Sulfur carrier protein ThiS, here from Victivallales, poses a problem of mixed chemistry. The site in question places greasy valine and isoleucine side chains beside glutamates and a glycine-rich tail, so a binder must cover hydrophobic surface without leaving charges or backbone groups unpartnered.

The target sequence: MEILWNGVPREISGGITVAEFLAACGMKPEAVVVELNDEITGAEELCRRLNAGDRLNAFRIVAGG

The starting binder, a nanobody: QVQLQESGGGLVQAGGSLRLSCAVSGITASDANMYWYRQAPGKQRELVAIIRSDGSTAYADSAKGRFTISRDNTKNTVYLQMDNLKPEDTAVYYCNAYRRIRNYWGQGTQVTVSS

Predicted structure:
């Protein structure tokens, strides 16, 4: 199935969660802010499954010190 | 009802400073994770800064060292102090509150940085 990952089409396995996709991309949840379909998706929501046509973005962050 | 109202945008010369405000009503800002985003014309909206309910902060690389997010709990208001502004910082800046699996967005304030 296909999603838009940071604005670019990406083929993924059906039924995987946001958390599983990010892990497959080598991203730690605490190092990014995740948006799903224009909404910030907090850590408690990363177990949601991805659907065809979903728009997923992750923005890298650094601690404010 | 929850409302976020941004203010403090305007025209500023490169190297200058602005402080944006996000006035929050309907919820307590310290119970939410609060975000600043920006969107330049023709570009994807991007994260700028976070202040979490616990007071910890984080920044996009483009903002780190120049921008500071803060919260005044007595005024229920979140700020973005922007220093050493560059023309590439020109954008509409949006405030977001994330609380209990809900997103609340403000209407945005325009920041224009001239060279």
């Amino acid at each position: 199935m296909e999603i838009l990952w940071n604005g670019v089409p990406r083929e993924i396995s059906g039924g995987i969660t946001v958390a599983e996709f990010l892990a497959a991309c080598g991203m730690k949840p605490e190092a990014v802010v995740v948006e799903l379909n224009d909404e910030i998706t907090g850590a408690e929501e990363l177990c949601r499954r991805l659907n065809a046509g979903d728009r997923l973005n992750a923005f890298r962050i650094v601690a404010g010190g | 009802q929850v409302q976020l109202q941004e203010s403090g945008g305007g025209l500023v010369q490169a190297g200058g400073s602005l402080r944006l405000s996000c006035a929050v009503s309907g919820i307590t800002a310290s119970d939410a994770n609060m975000y600043w985003y920006r969107q330049a014309p023709g570009k994807q909206r991007e994260l700028v800064a976070i202040i979490r309910s616990d007071g910890s902060t984080a920044y996009a690389d483009s903002a780190k060292g120049r921008f500071t997010i803060s919260r005044d709990n007595t005024k229920n208001t979140v700020y973005l102090q922007m220093d050493n502004l560059k023309p590439e910082d020109t954008a509409v800046y949006y405030c977001n509150a994330y609380r209990r699996i809900r997103n609340y967005w403000g209407q945005g304030t325009q920041v224009t940085v001239s060279s």

Numbering runs sequentially along each chain, not by an antibody scheme. All structures and binding changes were predicted by computer, and none was measured.

At the start, the binder's CDR1 and framework covered target strand residues Val33, Glu35, Ile40 and Phe59. CDR2 ran along the target's tail, Ile61 to Gly64, and CDR3 reached from Glu39 to the helical Glu44 and Glu45. Each variant was compared with the reference, the best design up to that point, initially this one.

## Variant 1: I50Y, A58W, Y98V

With I50Y, A58W and Y98V, the binder was predicted to be a far looser partner. No reliable pose emerged. Binder Ile50 and Ala58 had both rested on target Ile61, where two aromatic rings may have been too bulky, and valine could not offer Tyr98's hydrogen bonds to target Gly42 and Glu45.

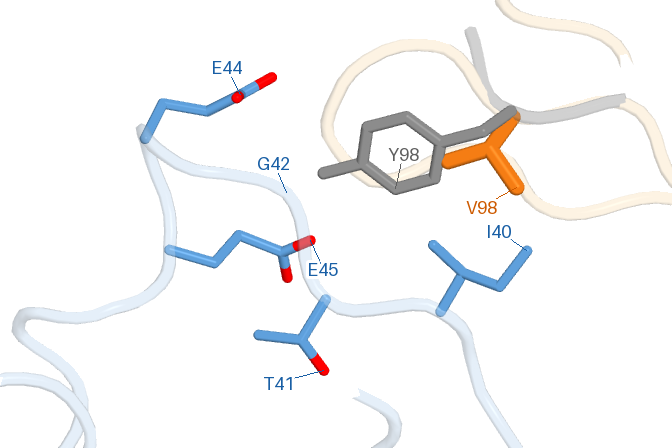
Y98V overlaid on the reference pose near target Ile40, Gly42 and Glu45, with the old side chain gray, the new orange and target residues blue. Only one of the repeated predictions is pictured each time, with dashes for its possible hydrogen bonds; a bond that most other predictions lack is treated as absent in the text.

## Variant 2: I50V, A58F, Y98N

I50V, A58F and Y98N sharply weakened predicted binding, leaving the pose uncertain. Asparagine can hydrogen-bond, but probably lacked the reach of binder Tyr98, which had spanned target Ile40 to Glu45. The CDR2 changes could equally have contributed.

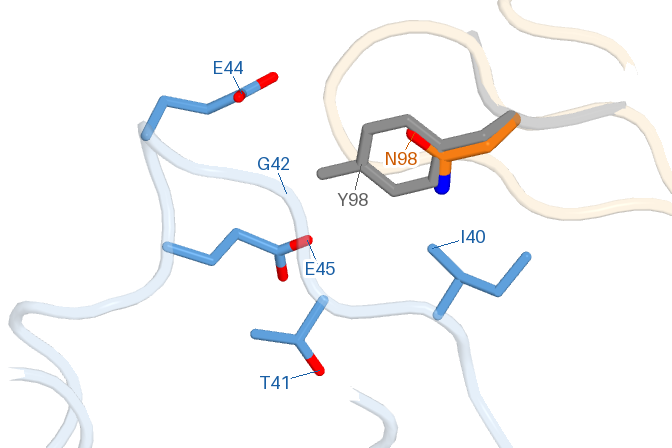
Y98N overlaid on the reference pose near target Ile40, Gly42 and Glu45.

## Variant 3: I50N, Y59L, Y98F

The binder carrying I50N, Y59L and Y98F was computed to bind much more weakly than the reference. Its placement was unresolved. Asn50 brought a polar group to a position facing target Val33 and Ile61, Leu59 removed a ring from beside target Gly64, and Phe98 lacked tyrosine's hydroxyl.

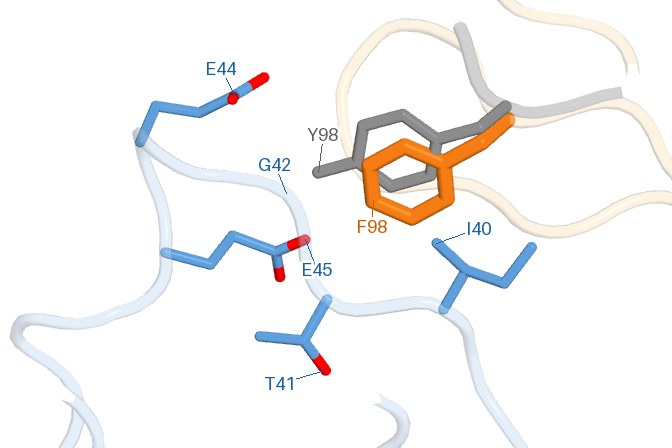
Y98F overlaid on the reference pose near target Gly42, Glu44 and Glu45.

## Variant 4: I50N, Y98F, N103I

What I50N, Y98F and N103I did to modelled binding was weaken it greatly, again without a dependable pose. Binder Asn103 had hydrogen-bonded to target Glu39 and the Ile40 backbone, which an isoleucine side chain cannot do.

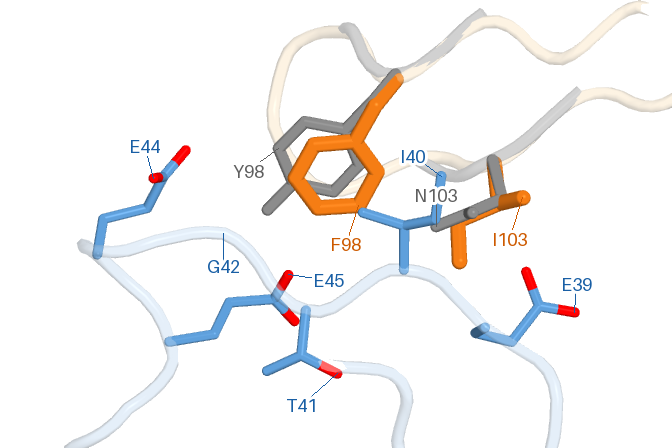
Y98F and N103I overlaid on the reference pose near target Glu39, Ile40 and Glu45.

## Variant 5: T57D, Y59D

T57D and Y59D made the binder a far looser partner in the prediction, with no settled pose. Binder Thr57 and Tyr59 had paired backbone to backbone with target Gly64 and Val62. Two nearby negative charges may have suited this uncharged stretch poorly.

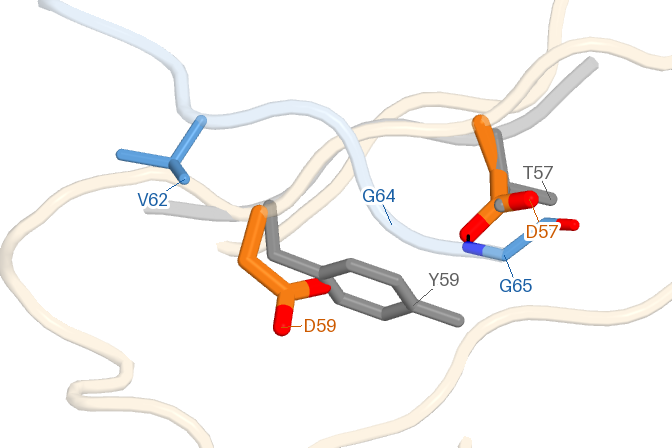
T57D and Y59D beside target Val62, Gly64 and Gly65.

## Variant 6: N96Y, Y98R, N103H

N96Y, Y98R and N103H greatly reduced predicted binding. Binder Arg98 formed salt bridges with target Glu44 and Glu45, and both it and Tyr96 hydrogen-bonded to the Ile40 backbone. But the target's Gly42 contact vanished, and binder His103 merely packed against Glu39, without asparagine's hydrogen bonds. Matching charges was apparently not enough.

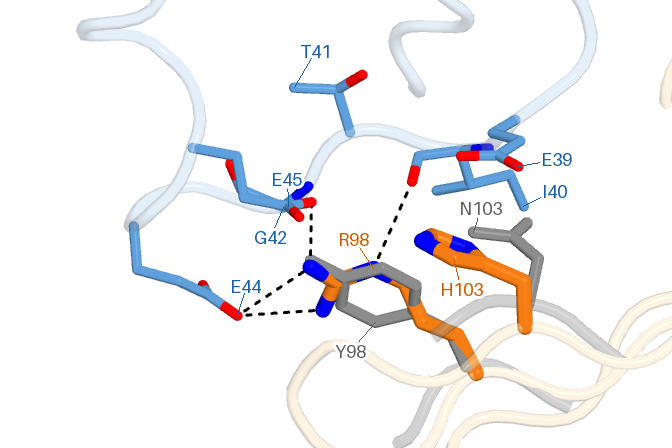
Y98R and N103H among target Glu39, Ile40, Glu44 and Glu45.

## Variant 7: T57V, A58L

With T57V and A58L, computed binding was much weaker and the pose unclear. Valine can make the same backbone bond as threonine, so crowding by binder Leu58 against target Ile61 seemed the likelier cause.

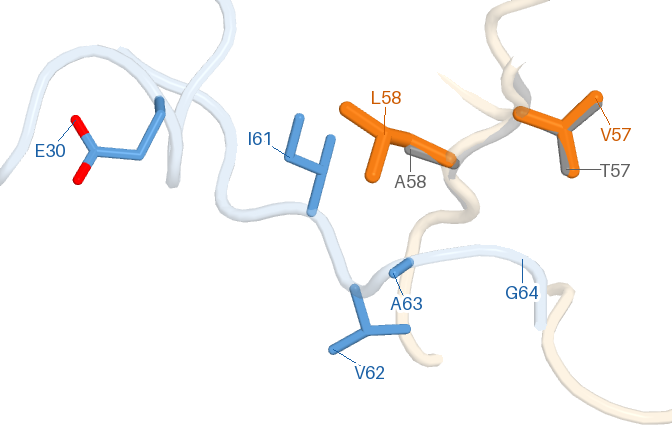
T57V and A58L overlaid on the reference pose near target Ile61 and Gly64.

## Variant 8: T57I, I101V

T57I and I101V left predicted binding about as it was. Binder Ile57 kept the backbone bond to target Gly64 and added packing there, suggesting that threonine's hydroxyl was dispensable. Binder Val101 touched Glu44 and Glu45 as isoleucine had, while framework contacts with target Asn57 and Phe59 lapsed.

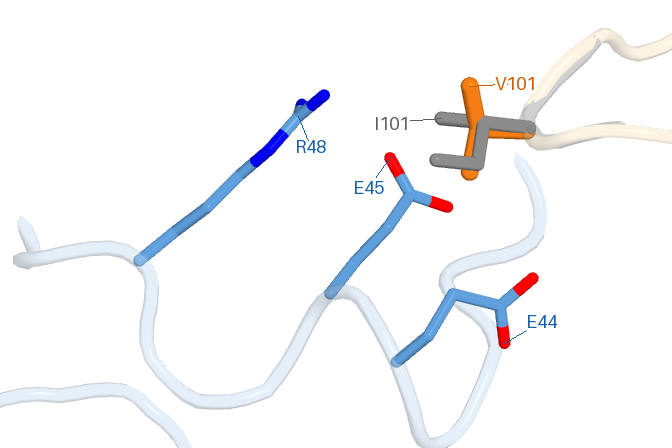
I101V beside target Glu44, Glu45 and Arg48.

## Variant 9: Y59T, N103K

Y59T and N103K yielded a far looser predicted partner. Lysine might seem a match for target Glu39, but no trustworthy pose supported that pairing. Losing binder Asn103's hydrogen bonds or Tyr59's cover over target Gly64 may have mattered more.

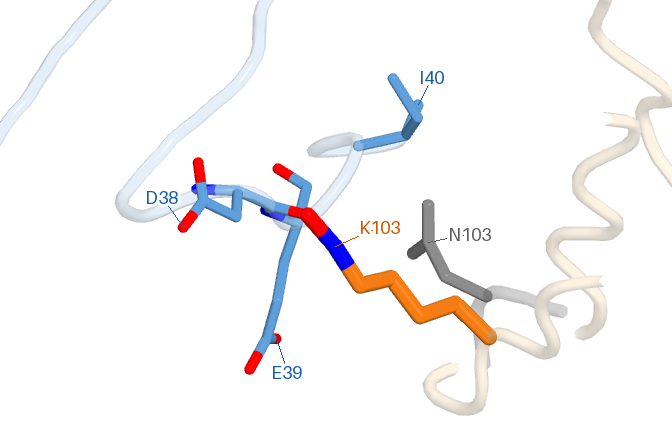
N103K beside target Asp38, Glu39 and Ile40.

## Variant 10: A58L, N103Y

A58L and N103Y severely weakened modelled binding, and the binder could not be placed reliably. Both enlarged small side chains lying against the target, at Ile61 and at Glu39 and Ile40 respectively, so crowding was plausible.

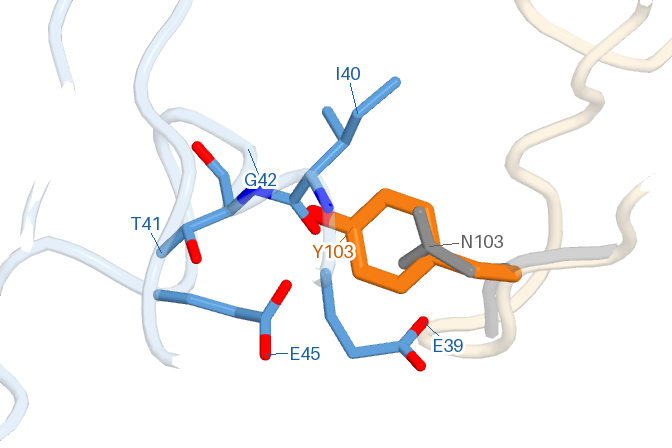
N103Y overlaid on the reference pose near target Glu39 and Ile40.

## Variant 11: I50L, I101V

The binder with I50L and I101V was predicted to bind more strongly and became the reference. Binder Leu50 kept target Ile61 but left Val33, and Val101 stayed against Glu44 and Glu45, so the contacts did not explain the gain. I101V had also appeared in the neutral variant 8, hinting at leucine's contribution without isolating it.

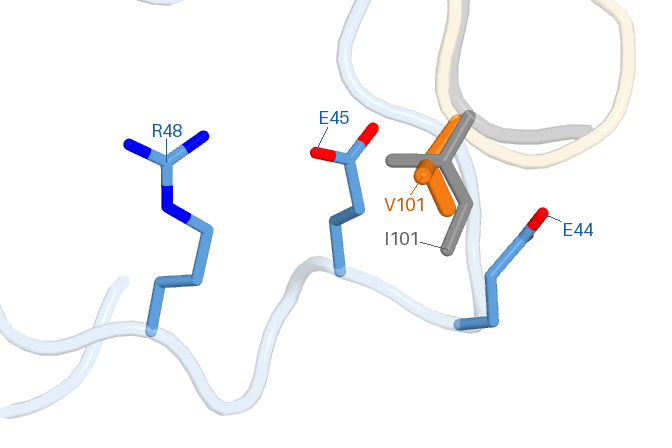
I101V next to target Glu44, Glu45 and Arg48.

## Variant 12: Y35F, N96P, V101S

Y35F, N96P and V101S strengthened computed binding, and all were carried into the new reference. Binder Phe35 still covered target Val33 and Ile40, and Pro96 still touched Ile40, both probably suiting this greasy patch better than their more polar predecessors. Ser101 kept only target Glu45. Binder Trp105 gained contact with Ile40 and Tyr98 with Thr41, although Asn103 lost its hydrogen bond to Glu39.

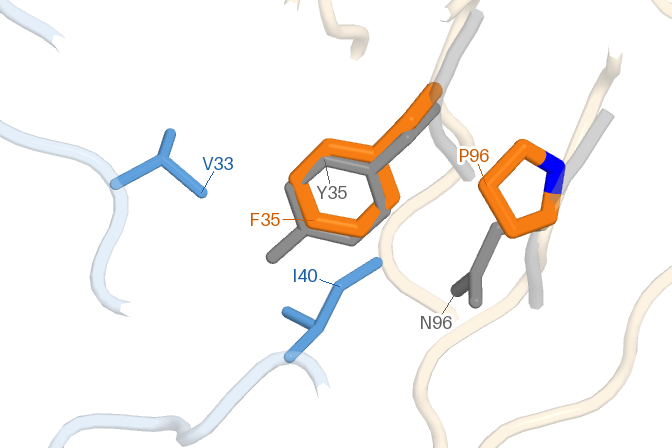
Y35F and N96P against target Val33 and Ile40.

## Variant 13: F35L, L50F

With F35L and L50F, the binder was expected to be a much looser partner. Binder Leu35 only grazed target Val33 and Ile40, while Phe50 reached both Val33 and Ile61. Extra bulk at one position apparently could not replace the ring at the other.

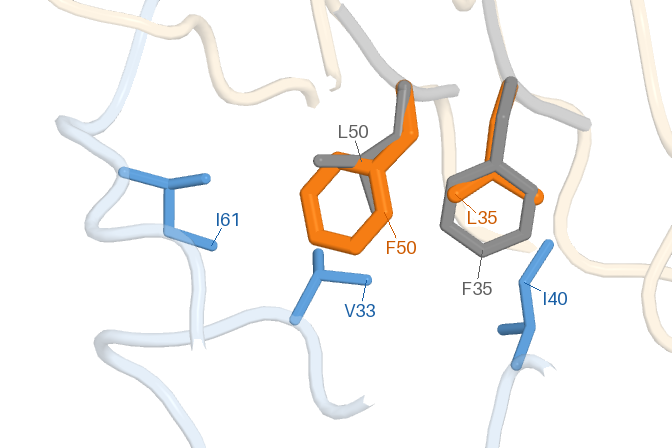
F35L and L50F near target Val33, Ile40 and Ile61.

## Variant 14: P96N, S101G

P96N and S101G weakened predicted binding. Binder Asn96 still touched target Ile40, but Gly101 hardly reached the helical glutamates. Binder Tyr98 lost Glu45 and Trp105 lost Ile40, suggesting that CDR3 sat less snugly without proline's rigidity or serine's side chain.

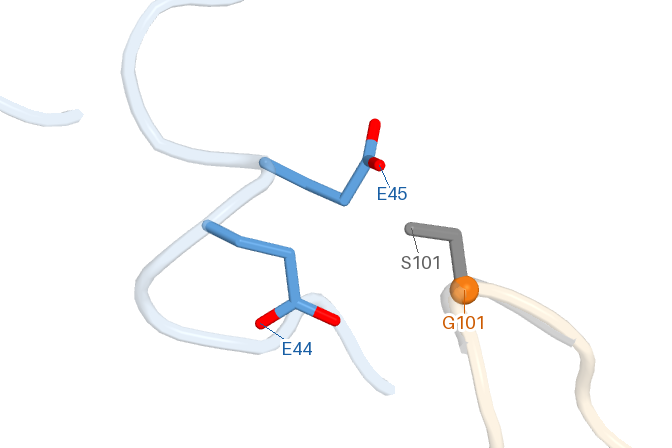
S101G beside target Glu44 and Glu45.

## Variant 15: R52L, A58M, S101H

Carrying R52L, A58M and S101H, the binder was computed to bind far more weakly. Binder Leu52 lost arginine's faint contact with target Glu30 and Ile61. Met58 added target Val62 and His101 added Glu44, but binder Tyr98 stopped packing against Thr41 and Glu45, perhaps displaced by the added bulk.

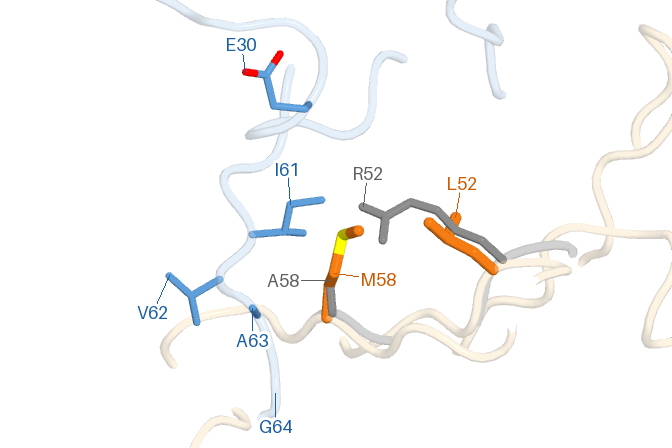
R52L and A58M near target Glu30, Ile61 and Val62.

## Variant 16: L50G, Y59F, Y98I

L50G, Y59F and Y98I greatly weakened modelled binding. Binder Phe59 preserved tyrosine's contacts, but Gly50 let go of target Ile61, and Ile98 kept only Ile40, losing the hydrogen bonds to Gly42, Glu44 and Glu45. A new bond from binder Ser101 to Glu45 evidently did not compensate.

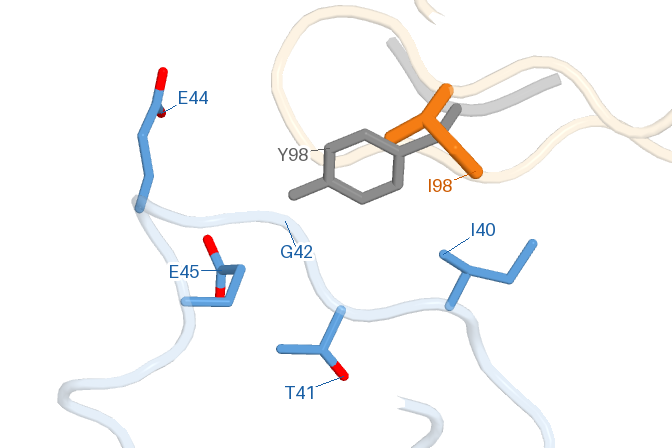
Y98I near target Ile40, Gly42, Glu44 and Glu45.

## Variant 17: L50I, R100Y, S101L

L50I, R100Y and S101L made a looser predicted partner. Binder Ile50 only brushed target Ile61, and Tyr100 lost arginine's marginal contact with Glu44. Leu101 touched Glu44 and Glu45, but CDR3 now offered these acids more hydrocarbon and less positive charge, possibly a poorer match.

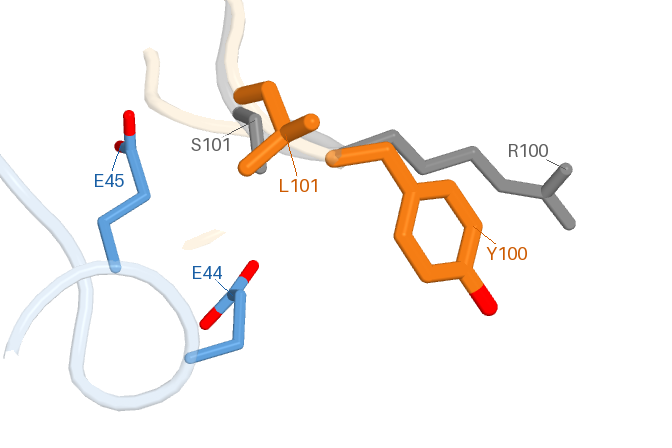
R100Y and S101L beside target Glu44 and Glu45.

## Variant 18: R52Q, Y59V

R52Q and Y59V reduced predicted binding. Binder Gln52 made no lasting contact, giving up arginine's light touch on target Glu30 and Ile61. Val59 kept the backbone bond to target Val62 but packed against Gly65 instead of Gly64, perhaps covering the tail less well than a flat ring.

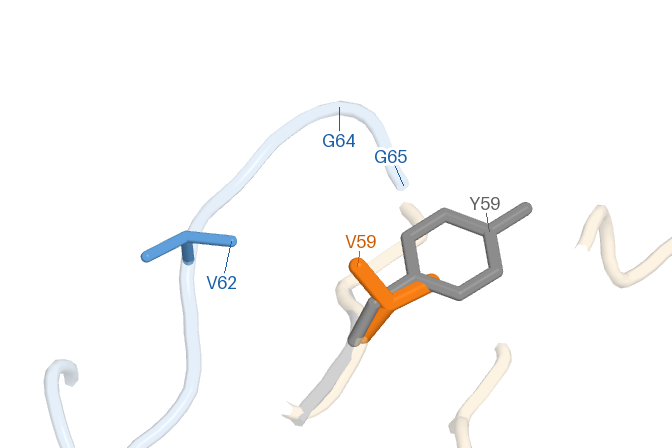
Y59V beside target Val62, Gly64 and Gly65.

## What the target wants

The best design was variant 12, carrying Y35F, I50L, N96P and I101S relative to the start. It had stronger predicted binding and a confidently modelled interface.

Its sequence: QVQLQESGGGLVQAGGSLRLSCAVSGITASDANMFWYRQAPGKQRELVALIRSDGSTAYADSAKGRFTISRDNTKNTVYLQMDNLKPEDTAVYYCPAYRRSRNYWGQGTQVTVSS

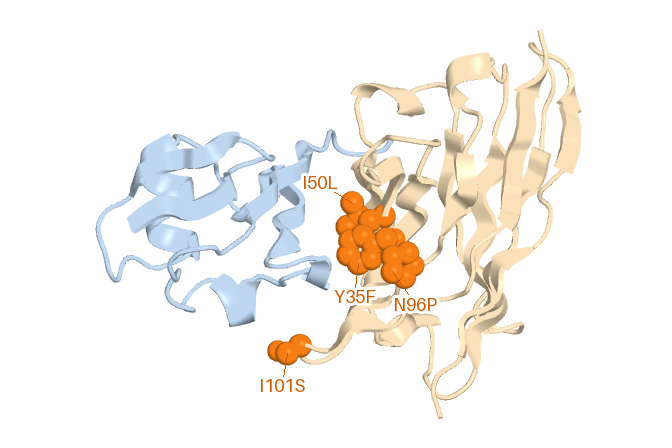
The final complex, with the target pale blue, the binder pale orange and side chains differing from the start as orange spheres.

Substitutions always came in groups, so individual preferences remain inferences. The predictions favored nonpolar cover over target Val33 and Ile40, supplied by binder Phe35, Pro96, Leu47 and Trp105, with Tyr37 hydrogen-bonding to target Glu35. Against target Ile61 they favored binder Leu50 and the small Ala58, flanked by backbone pairing from Thr57 and Tyr59 to the tail.

On the acidic side, they favored binder Tyr98, which combined packing with hydrogen bonds to target Gly42, Glu44 and Glu45, alongside the small, polar Ser101 and Asn103. The changes to avoid were enlarging binder Ala58, replacing Tyr98 or Asn103, and removing the ring at position 35 or 59. Every variant that did so lost predicted binding, even when it gained contacts or salt bridges.